# A helical minibinder against the penicillinase repressor

The starting design is a 91-residue minibinder that lays its fourth helix across the penicillinase repressor, a bacterial DNA-binding protein. All structures and binding effects described here are predicted by computation, and none has been measured in a laboratory.

Target sequence: MTASSNPLGSTEIEVLRYLGDNSACTVGEVADYFAQTSGQARTTILTIMERLRKKGHLSRKKVGGVYRYSPKVAKNDLLQRLVKTFVETTLGGSVSPVVAYLSEDGPVSDEDLDQLKKLVRDLESRREEETP

Starting design: GPMRKIVNLLKKLLKLLKKKGIPKDIVKAIEDLVKKADAKAGDDSPETMENAAIDLSGIGDMAAKAGNKEAYDLIMSAYADILPVYKKAEQ

Predicted starting complex, target first:
Amino acid sequence: MTASSNPLGSTEIEVLRYLGDNSACTVGEVADYFAQTSGQARTTILTIMERLRKKGHLSRKKVGGVYRYSPKVAKNDLLQRLVKTFVETTLGGSVSPVVAYLSEDGPVSDEDLDQLKKLVRDLESRREEETP
Amino acid sequence: GPMRKIVNLLKKLLKLLKKKGIPKDIVKAIEDLVKKADAKAGDDSPETMENAAIDLSGIGDMAAKAGNKEAYDLIMSAYADILPVYKKAEQ
Repeated sequence: MTASSNPLGSTEIEVLRYLGDNSACTVGEVADYFAQTSGQARTTILTIMERLRKKGHLSRKKVGGVYRYSPKVAKNDLLQRLVKTFVETTLGGSVSPVVAYLSEDGPVSDEDLDQLKKLVRDLESRREEETP
Repeated sequence: GPMRKIVNLLKKLLKLLKKKGIPKDIVKAIEDLVKKADAKAGDDSPETMENAAIDLSGIGDMAAKAGNKEAYDLIMSAYADILPVYKKAEQ
């Protein structure tokens, strides 16, 4: 149930992720990619890119009559913002469902495990410093 | 009115396409759209404005099918300028 807390549609997220990897794209460049991979209509891609710009996720610059679109924030910052919004809105501020997901067989790679170990160590260290 | 603003944006696109040497079939298609839209420049109905935008996007599709990426990007950039004109007029 996604009653009130999904500000970006799945295609909007995909377009934004693509632009995170391929900054300063024209509509044609993005549309060619999505036409090949998902069959999206080219005017749909334009509408999505303009919607993302109006929402503050993209900027555009006109050169020689052609707009080029760039993300306002780096890809990793974008992903962190999406996770934050999902936790705050859909999960009601609780990370327990994320922990439950990570406990399932398969989601955590060896690289992710190393990162999680470092995270736990860092969090324990911060809590020790905050204790009076 | 807003339809007249759309007509002016289409005329600007036409001049730019000619300046950049875009193939005549694409230029002719835009020229025909400009004539059709200019004949309705006093009609600010949402339907008339939307039909102009649909026609423009169809010419963009023609440019894409012809492999003319420059023409496609020019047309879609003009489309991006036109969208807020008729969306705002619908308020």

Near the beginning of helix 4, binder K69 forms a salt bridge with target D32, while binder Y72 and M76 rest against target V27. In the middle, binder D73 hydrogen-bonds to target T26, and binder L74 and S77 flank target V66. Farther along, binder Y79 meets target L46, and binder A80 and D81 lie against target Y67. From helix 3, binder A64 reaches target R42.

Each variant is made from the best design so far, called the reference, and is compared with it. The starting design is the first reference.

## The target's hairpin and the binder's scaffold

The first variant combines L74M and L83K in helix 4. Binder L74 lies against G65 and V66, at the turn of a hairpin in the target, while binder L83 has no lasting contact. The pair is expected to leave binding about unchanged, and the reference stays. M74 keeps the contact with target V66, and K83 only grazes target T47. Methionine appears to be an adequate nonpolar substitute for leucine here.

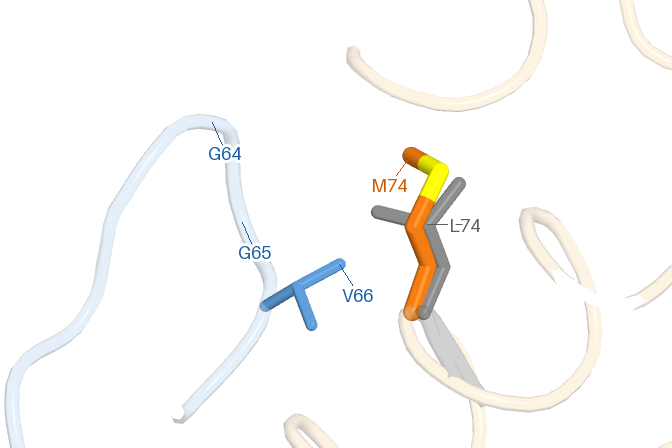
Binder L74M beside target G64, G65 and V66, with the old side chain gray, the new one orange and target residues blue, as in all close-ups. Dashes in these pictures mark polar contacts in a single prediction; the text counts only contacts that most of the models share.

D81Y replaces a binder aspartate that forms a salt bridge with target K62 and both touches and hydrogen-bonds to target Y67. Introduced into the binder, it gives a predicted affinity that is severely compromised, and it is dropped. No reliable bound arrangement emerges. A bulky, neutral ring cannot pair with lysine as a carboxylate does, which probably accounts for much of the loss.

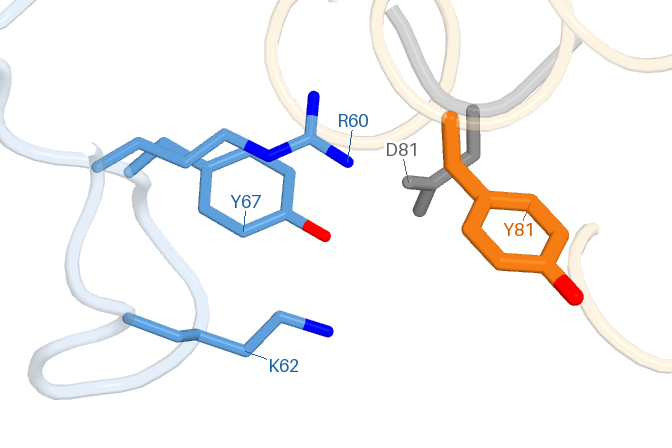
Binder D81Y with target R60, K62 and Y67.

A53M enlarges a residue in binder helix 3 that makes no sustained contact with the target. Taken alone, this replacement is predicted to bind far less tightly than the reference, and it is set aside. The binder no longer settles into a dependable position. Interface contacts do not explain this, although the longer side chain might disturb the binder's own helix packing.

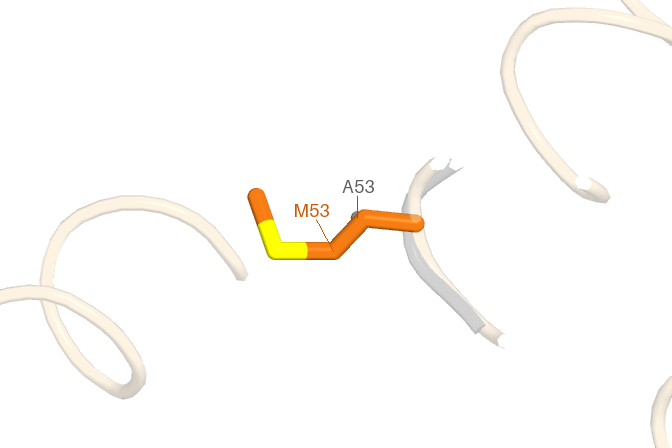
Binder A53M, with the variant laid onto the reference's pose and no target residue near enough to draw.

## Around target T26 to D32

K69Y removes the binder lysine that lies along target E29 and pairs with target D32. The variant's modelled grip is about as tight as before, so the reference stands. Y69 merely brushes target R42. Elsewhere, binder M76 gains contact with target L46, while binder Y72 and A80 lose target V27 and E50, respectively. The salt bridge seems dispensable, as ion pairs exposed to water often are.

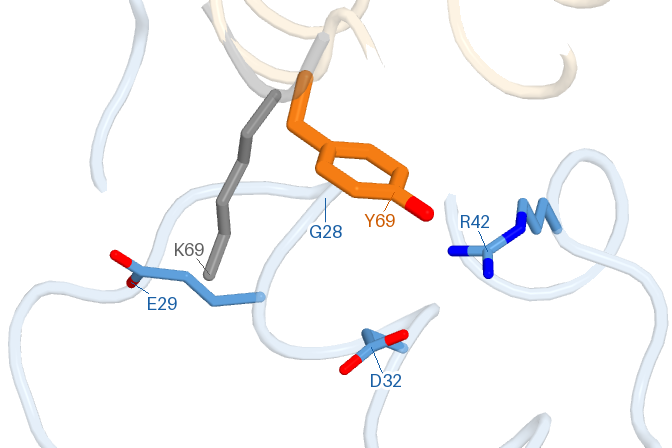
Binder K69Y with target G28, E29, D32 and R42.

D73L and M76L come together. Binder D73 sits against target T26 and V66, hydrogen-bonding to T26 and the backbone of target G28, and binder M76 touches target V27. With both leucines in place, the binder is predicted to bind much worse, and neither is kept. The complex has no well-defined geometry. Leucine cannot make the aspartate's hydrogen bonds, which is a plausible cause, but the effect of M76L cannot be separated out.

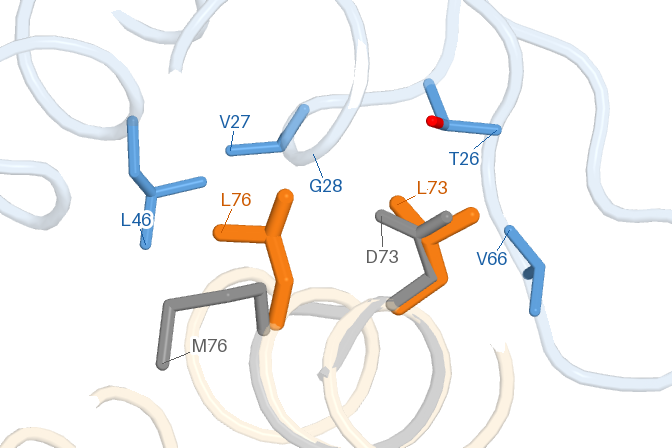
Binder D73L and M76L, laid onto the reference's pose, with target T26, V27, G28, L46 and V66.

## The turn at target G64 and G65

L74Q puts an amide where binder leucine meets target G65 and V66. The prediction is that it weakens binding, and leucine stays. Q74 still touches both residues and even adds a hydrogen bond to the backbone of target G64. That bond probably fails to repay the cost of drawing a polar group out of water and placing it beside valine.

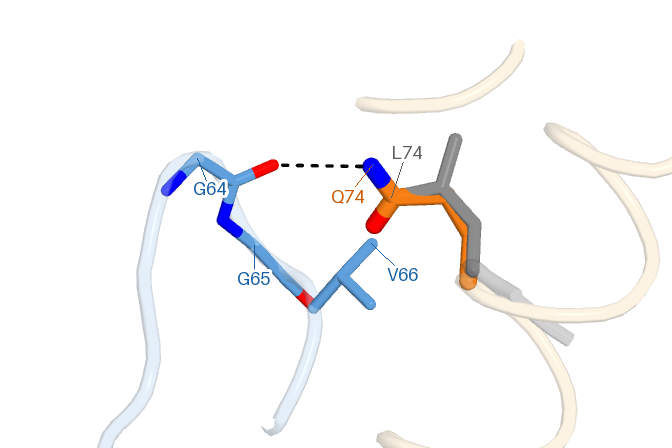
Binder L74Q with target G64, G65 and V66.

L74N places a shorter amide at the same leucine's contact with target G65 and V66. It gives a reduced computed affinity and is not retained. N74 only skims target G64, G65 and V66. Together with the methionine and glutamine variants, this suggests that the site prefers a nonpolar side chain long enough to reach the valine.

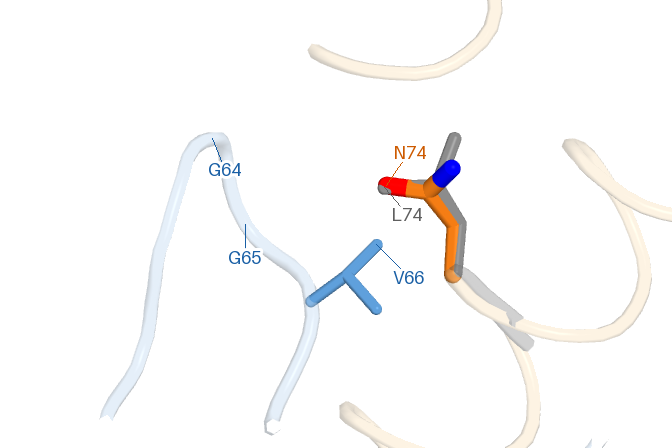
Binder L74N with target G64, G65 and V66.

## The surface around target R42

Y72D and D73E alter neighboring binder residues: the tyrosine that covers target V27, G28 and R42, and the aspartate bonded to target T26 and G28. By prediction, this variant may well bind as tightly as the reference, which stays in place. D72 forms a salt bridge with target R42, and E73 preserves the aspartate's contacts. Binder M76 gains target L46, while binder A64 loses target R42. In this pairing, at least, the ring seems unnecessary and a longer carboxylate acceptable at position 73.

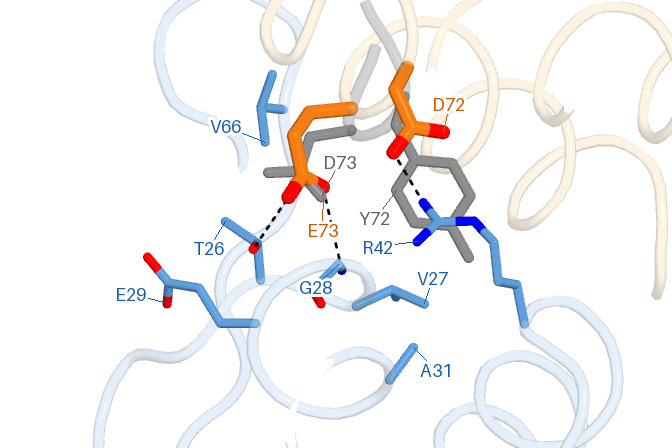
Binder Y72D and D73E with target residues including T26, V27, G28, R42 and V66.

D61Y replaces an aspartate in binder helix 3 that has no regular partner on the target. The predicted grip is essentially no tighter or looser than before, and the aspartate remains. Y61 makes only glancing contact with target R42 and T43, apparently burying too little of its ring to matter.

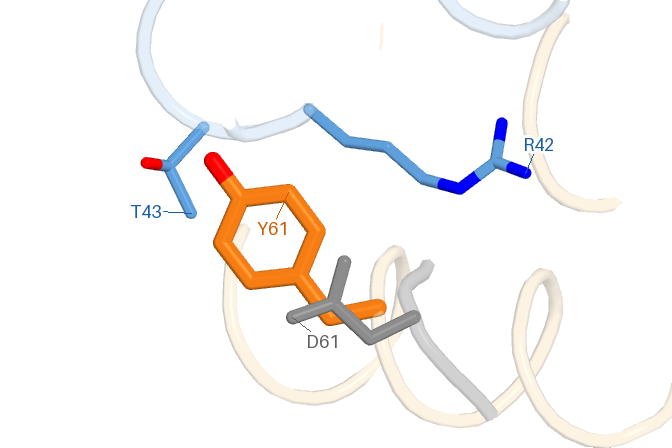
Binder D61Y with target R42 and T43.

Y72S exchanges the binder ring lying over target V27, G28 and R42 for a small hydroxyl side chain. With serine in place, the binder is predicted to bind better, and this variant becomes the reference. S72 hydrogen-bonds to target R42, and binder M76 now nestles against target R42, T43 and L46. In exchange, binder D73 loses its bond to the target G28 backbone, and binder A80 loses target E50. Removing the ring may let the methionine settle more fully against the target helix. The earlier variant containing Y72D showed only part of that shift.

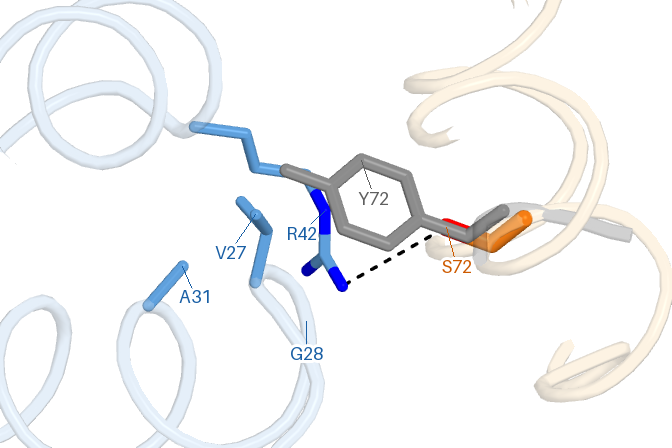
Binder Y72S with target V27, G28, A31 and R42.

## Along the binder's fourth helix

On the reference carrying S72, L74M is combined with P84E. Binder L74 contacts target G65 and V66, whereas binder P84 has no persistent contact. The pair is expected to weaken binding greatly and is discarded. No trustworthy placement on the target is found, so there are no new contacts to explain the loss. Proline strongly shapes a helix, and replacing it might alter the end of helix 4.

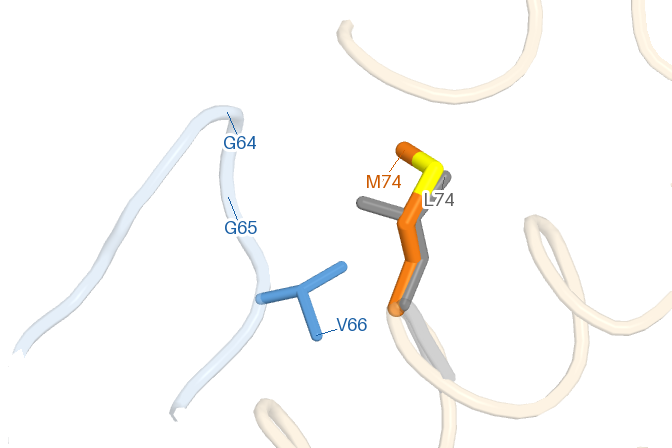
Binder L74M in the variant with P84E, laid onto the reference's pose, with target G64, G65 and V66.

L74M is next made by itself, again changing the leucine beside target G65 and V66. Its computed affinity is roughly conserved, and the reference is unchanged. M74 holds target V66, and binder D73 regains its bond to target G28, while binder K20 loses a hydrogen bond that it makes to the target G64 backbone in this reference. The preceding loss therefore probably arose from P84E, alone or in combination with the methionine.

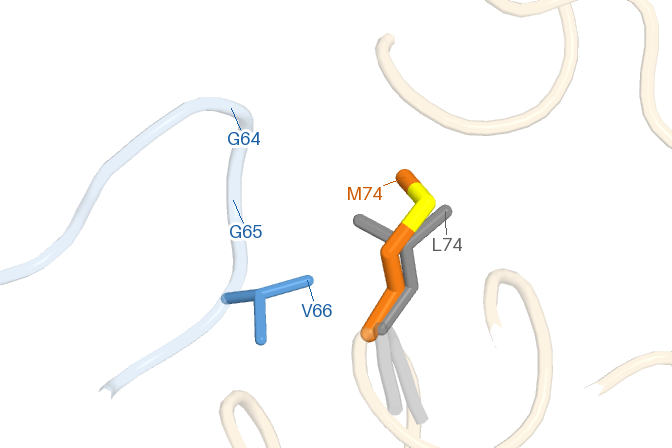
Binder L74M with target G64, G65 and V66.

R4K in binder helix 1 accompanies K87D near the end of helix 4, and neither original residue steadily engages the target. The variant is modelled as binding about as tightly as the reference and is not adopted. K4 stays clear of the target, and D87 only just reaches target K54. Opposite charges seem to add little when they meet so loosely.

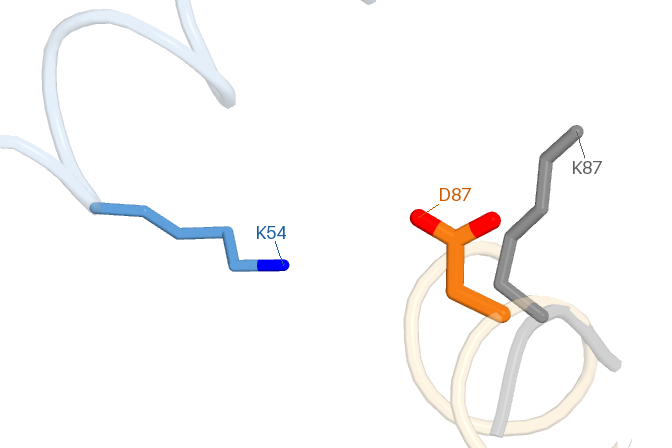
Binder K87D with target K54.

L16V is paired with S77L. Binder L16, in helix 1, lightly brushes target G64 and G65, while binder S77 fits against target V66 and Y67 and hydrogen-bonds to the Y67 backbone. The predicted grip is far looser than before, and both replacements are dropped. The binder takes up a different position, in which neither new residue maintains contact. Leucine lacks the hydroxyl and may be too large for this close approach to the strand, although L16V could also contribute.

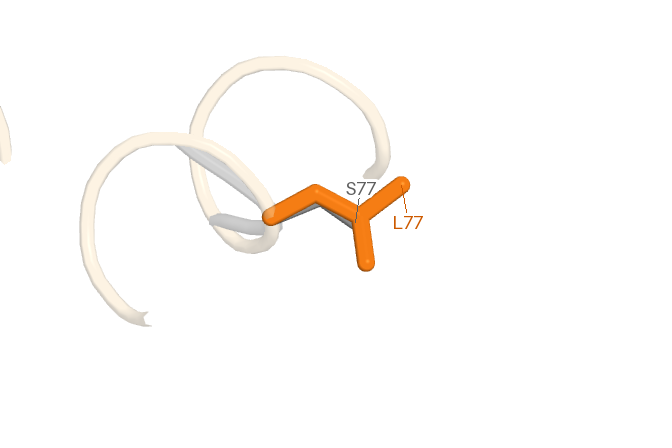
Binder S77L, with the old binder laid onto the new pose and no target residue near enough to draw.

## The supporting helices and the rim

V27I lengthens the binder's own V27, a helix 2 residue without sustained target contact. With isoleucine in place, predicted binding is much the same, and valine is retained. I27 also stays out of the interface. Binder K12 comes close to the like charge of target K62, at no evident cost.

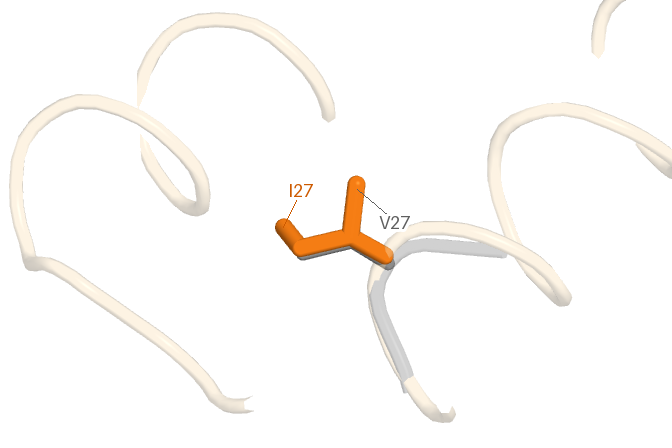
Binder V27I, with no target residue near enough to draw.

K20Q and K69R replace two binder lysines. K20 hydrogen-bonds to the target G64 backbone, while K69 has no stable contact in the current reference. The expectation is that binding stays about the same, and neither is carried forward. Q20 only grazes target G64, but R69 lies against target G28 and E29 and pairs with D32. Binder D73 also recovers its bond to target G28. The gains and losses may cancel, or each may simply be small.

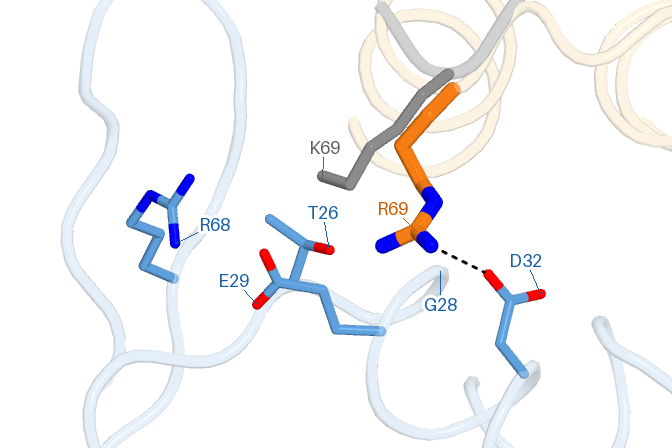
Binder K69R with target T26, G28, E29, D32 and R68.

N8K adds a positive charge to binder helix 1, where the asparagine has no consistent target partner. Modelled affinity is about conserved, and the reference stands. K8 finds no partner either, probably because it lies outside the interface. Binder K12 again approaches target K62 without an apparent penalty.

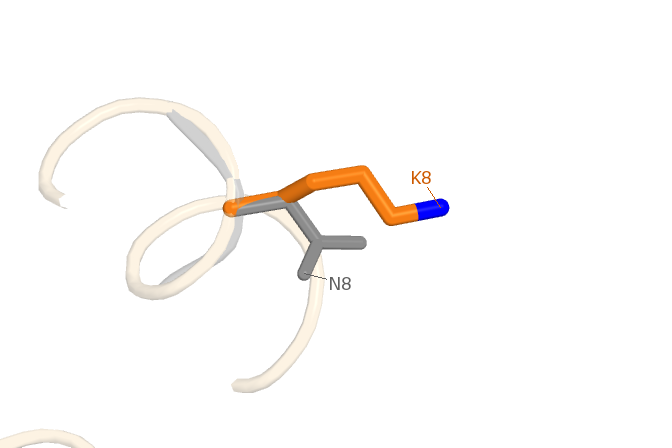
Binder N8K, with no target residue near enough to draw.

## Between target R42 and V66

G60A is combined with L74M. Binder G60, in helix 3, makes no lasting contact, and binder L74 rests on target G65 and V66. Taken together, the replacements are predicted to bind more tightly than the reference, and this variant takes its place.

A60 barely reaches target R42, but the neighboring binder D61 now forms a salt bridge with that arginine. M74 contacts target V66, binder D73 regains its bond to target G28, and binder A80 returns to target E50. Binder K20 gives up its bond to target G64. Since L74M alone made little difference to the same reference, G60A appears to be needed, whether or not the methionine assists. Alanine favors a helix more than glycine does and may steady the segment that presents D61.

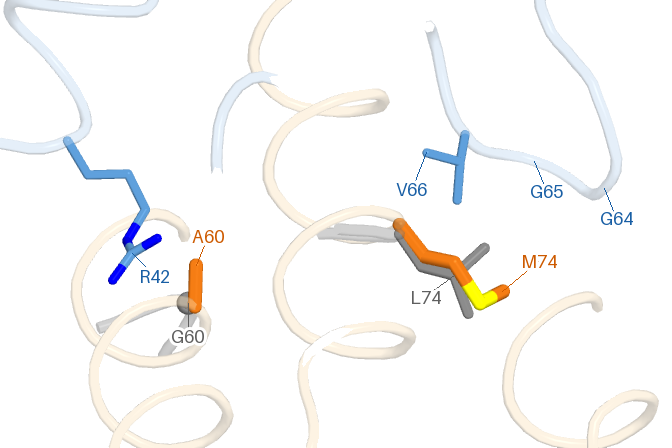
Binder G60A and L74M with target R42, G64, G65 and V66.

L16T and D73L are made on this new reference. Binder L16 skims target G64 and G65, while binder D73 touches target T26 and V66 and hydrogen-bonds to T26 and the G28 backbone. The computed grip is much looser than before, and the variant is rejected. T16 has no steady contact, and L73 touches target T26 and V66 without the hydrogen bonds. The reference's salt bridges from binder D61 and K69 to target R42 and D32 also disappear. Both variants containing D73L fare badly, which suggests that the carboxylate matters, though neither isolates it.

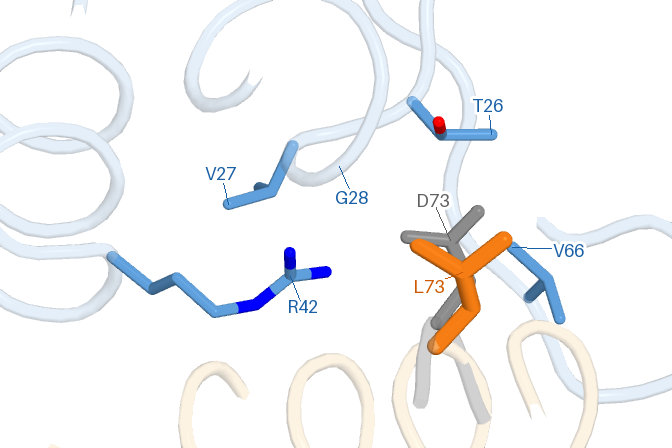
Binder D73L with target T26, V27, G28, R42 and V66.

## The interface as a whole

The best design carries G60A, Y72S and L74M. It is predicted to bind far better than the starting design, and its interface is modelled with confidence.

Final design: GPMRKIVNLLKKLLKLLKKKGIPKDIVKAIEDLVKKADAKAGDDSPETMENAAIDLSGIADMAAKAGNKEASDMIMSAYADILPVYKKAEQ

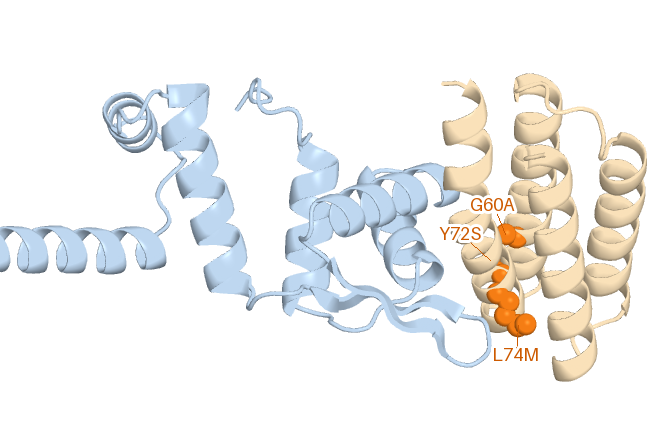
The whole final complex, with the target pale blue, the binder pale orange and the side chains that differ from the start as orange spheres.

The predictions favor a helix held to this target by polar anchors. Binder position 81 suits an aspartate, which pairs with target R60 and K62 and hydrogen-bonds to Y67. Position 73 appears to need a carboxylate for target T26 and the G28 backbone, and position 77 a small hydroxyl side chain for the target Y67 backbone, although the evidence for both comes from paired replacements.

Nonpolar side chains fill the space around these anchors. Leucine or methionine at binder position 74 suits target V66. In the final model, binder M76, Y79 and L83 gather around target L46, while binder A80 fits against target E50 and Y67. Near target R42, the predictions favor serine over tyrosine at binder position 72, and alanine at 60 beside the salt-bridging D61.

They argue against amides at binder position 74, tyrosine at 81 and methionine at 53, and less directly against leucine at 73 or 77 and glutamate in place of P84. Changing charges at binder positions 8, 69 and 87 offers little. Predicted binding improves when the anchors remain and the binder fits more closely around target R42.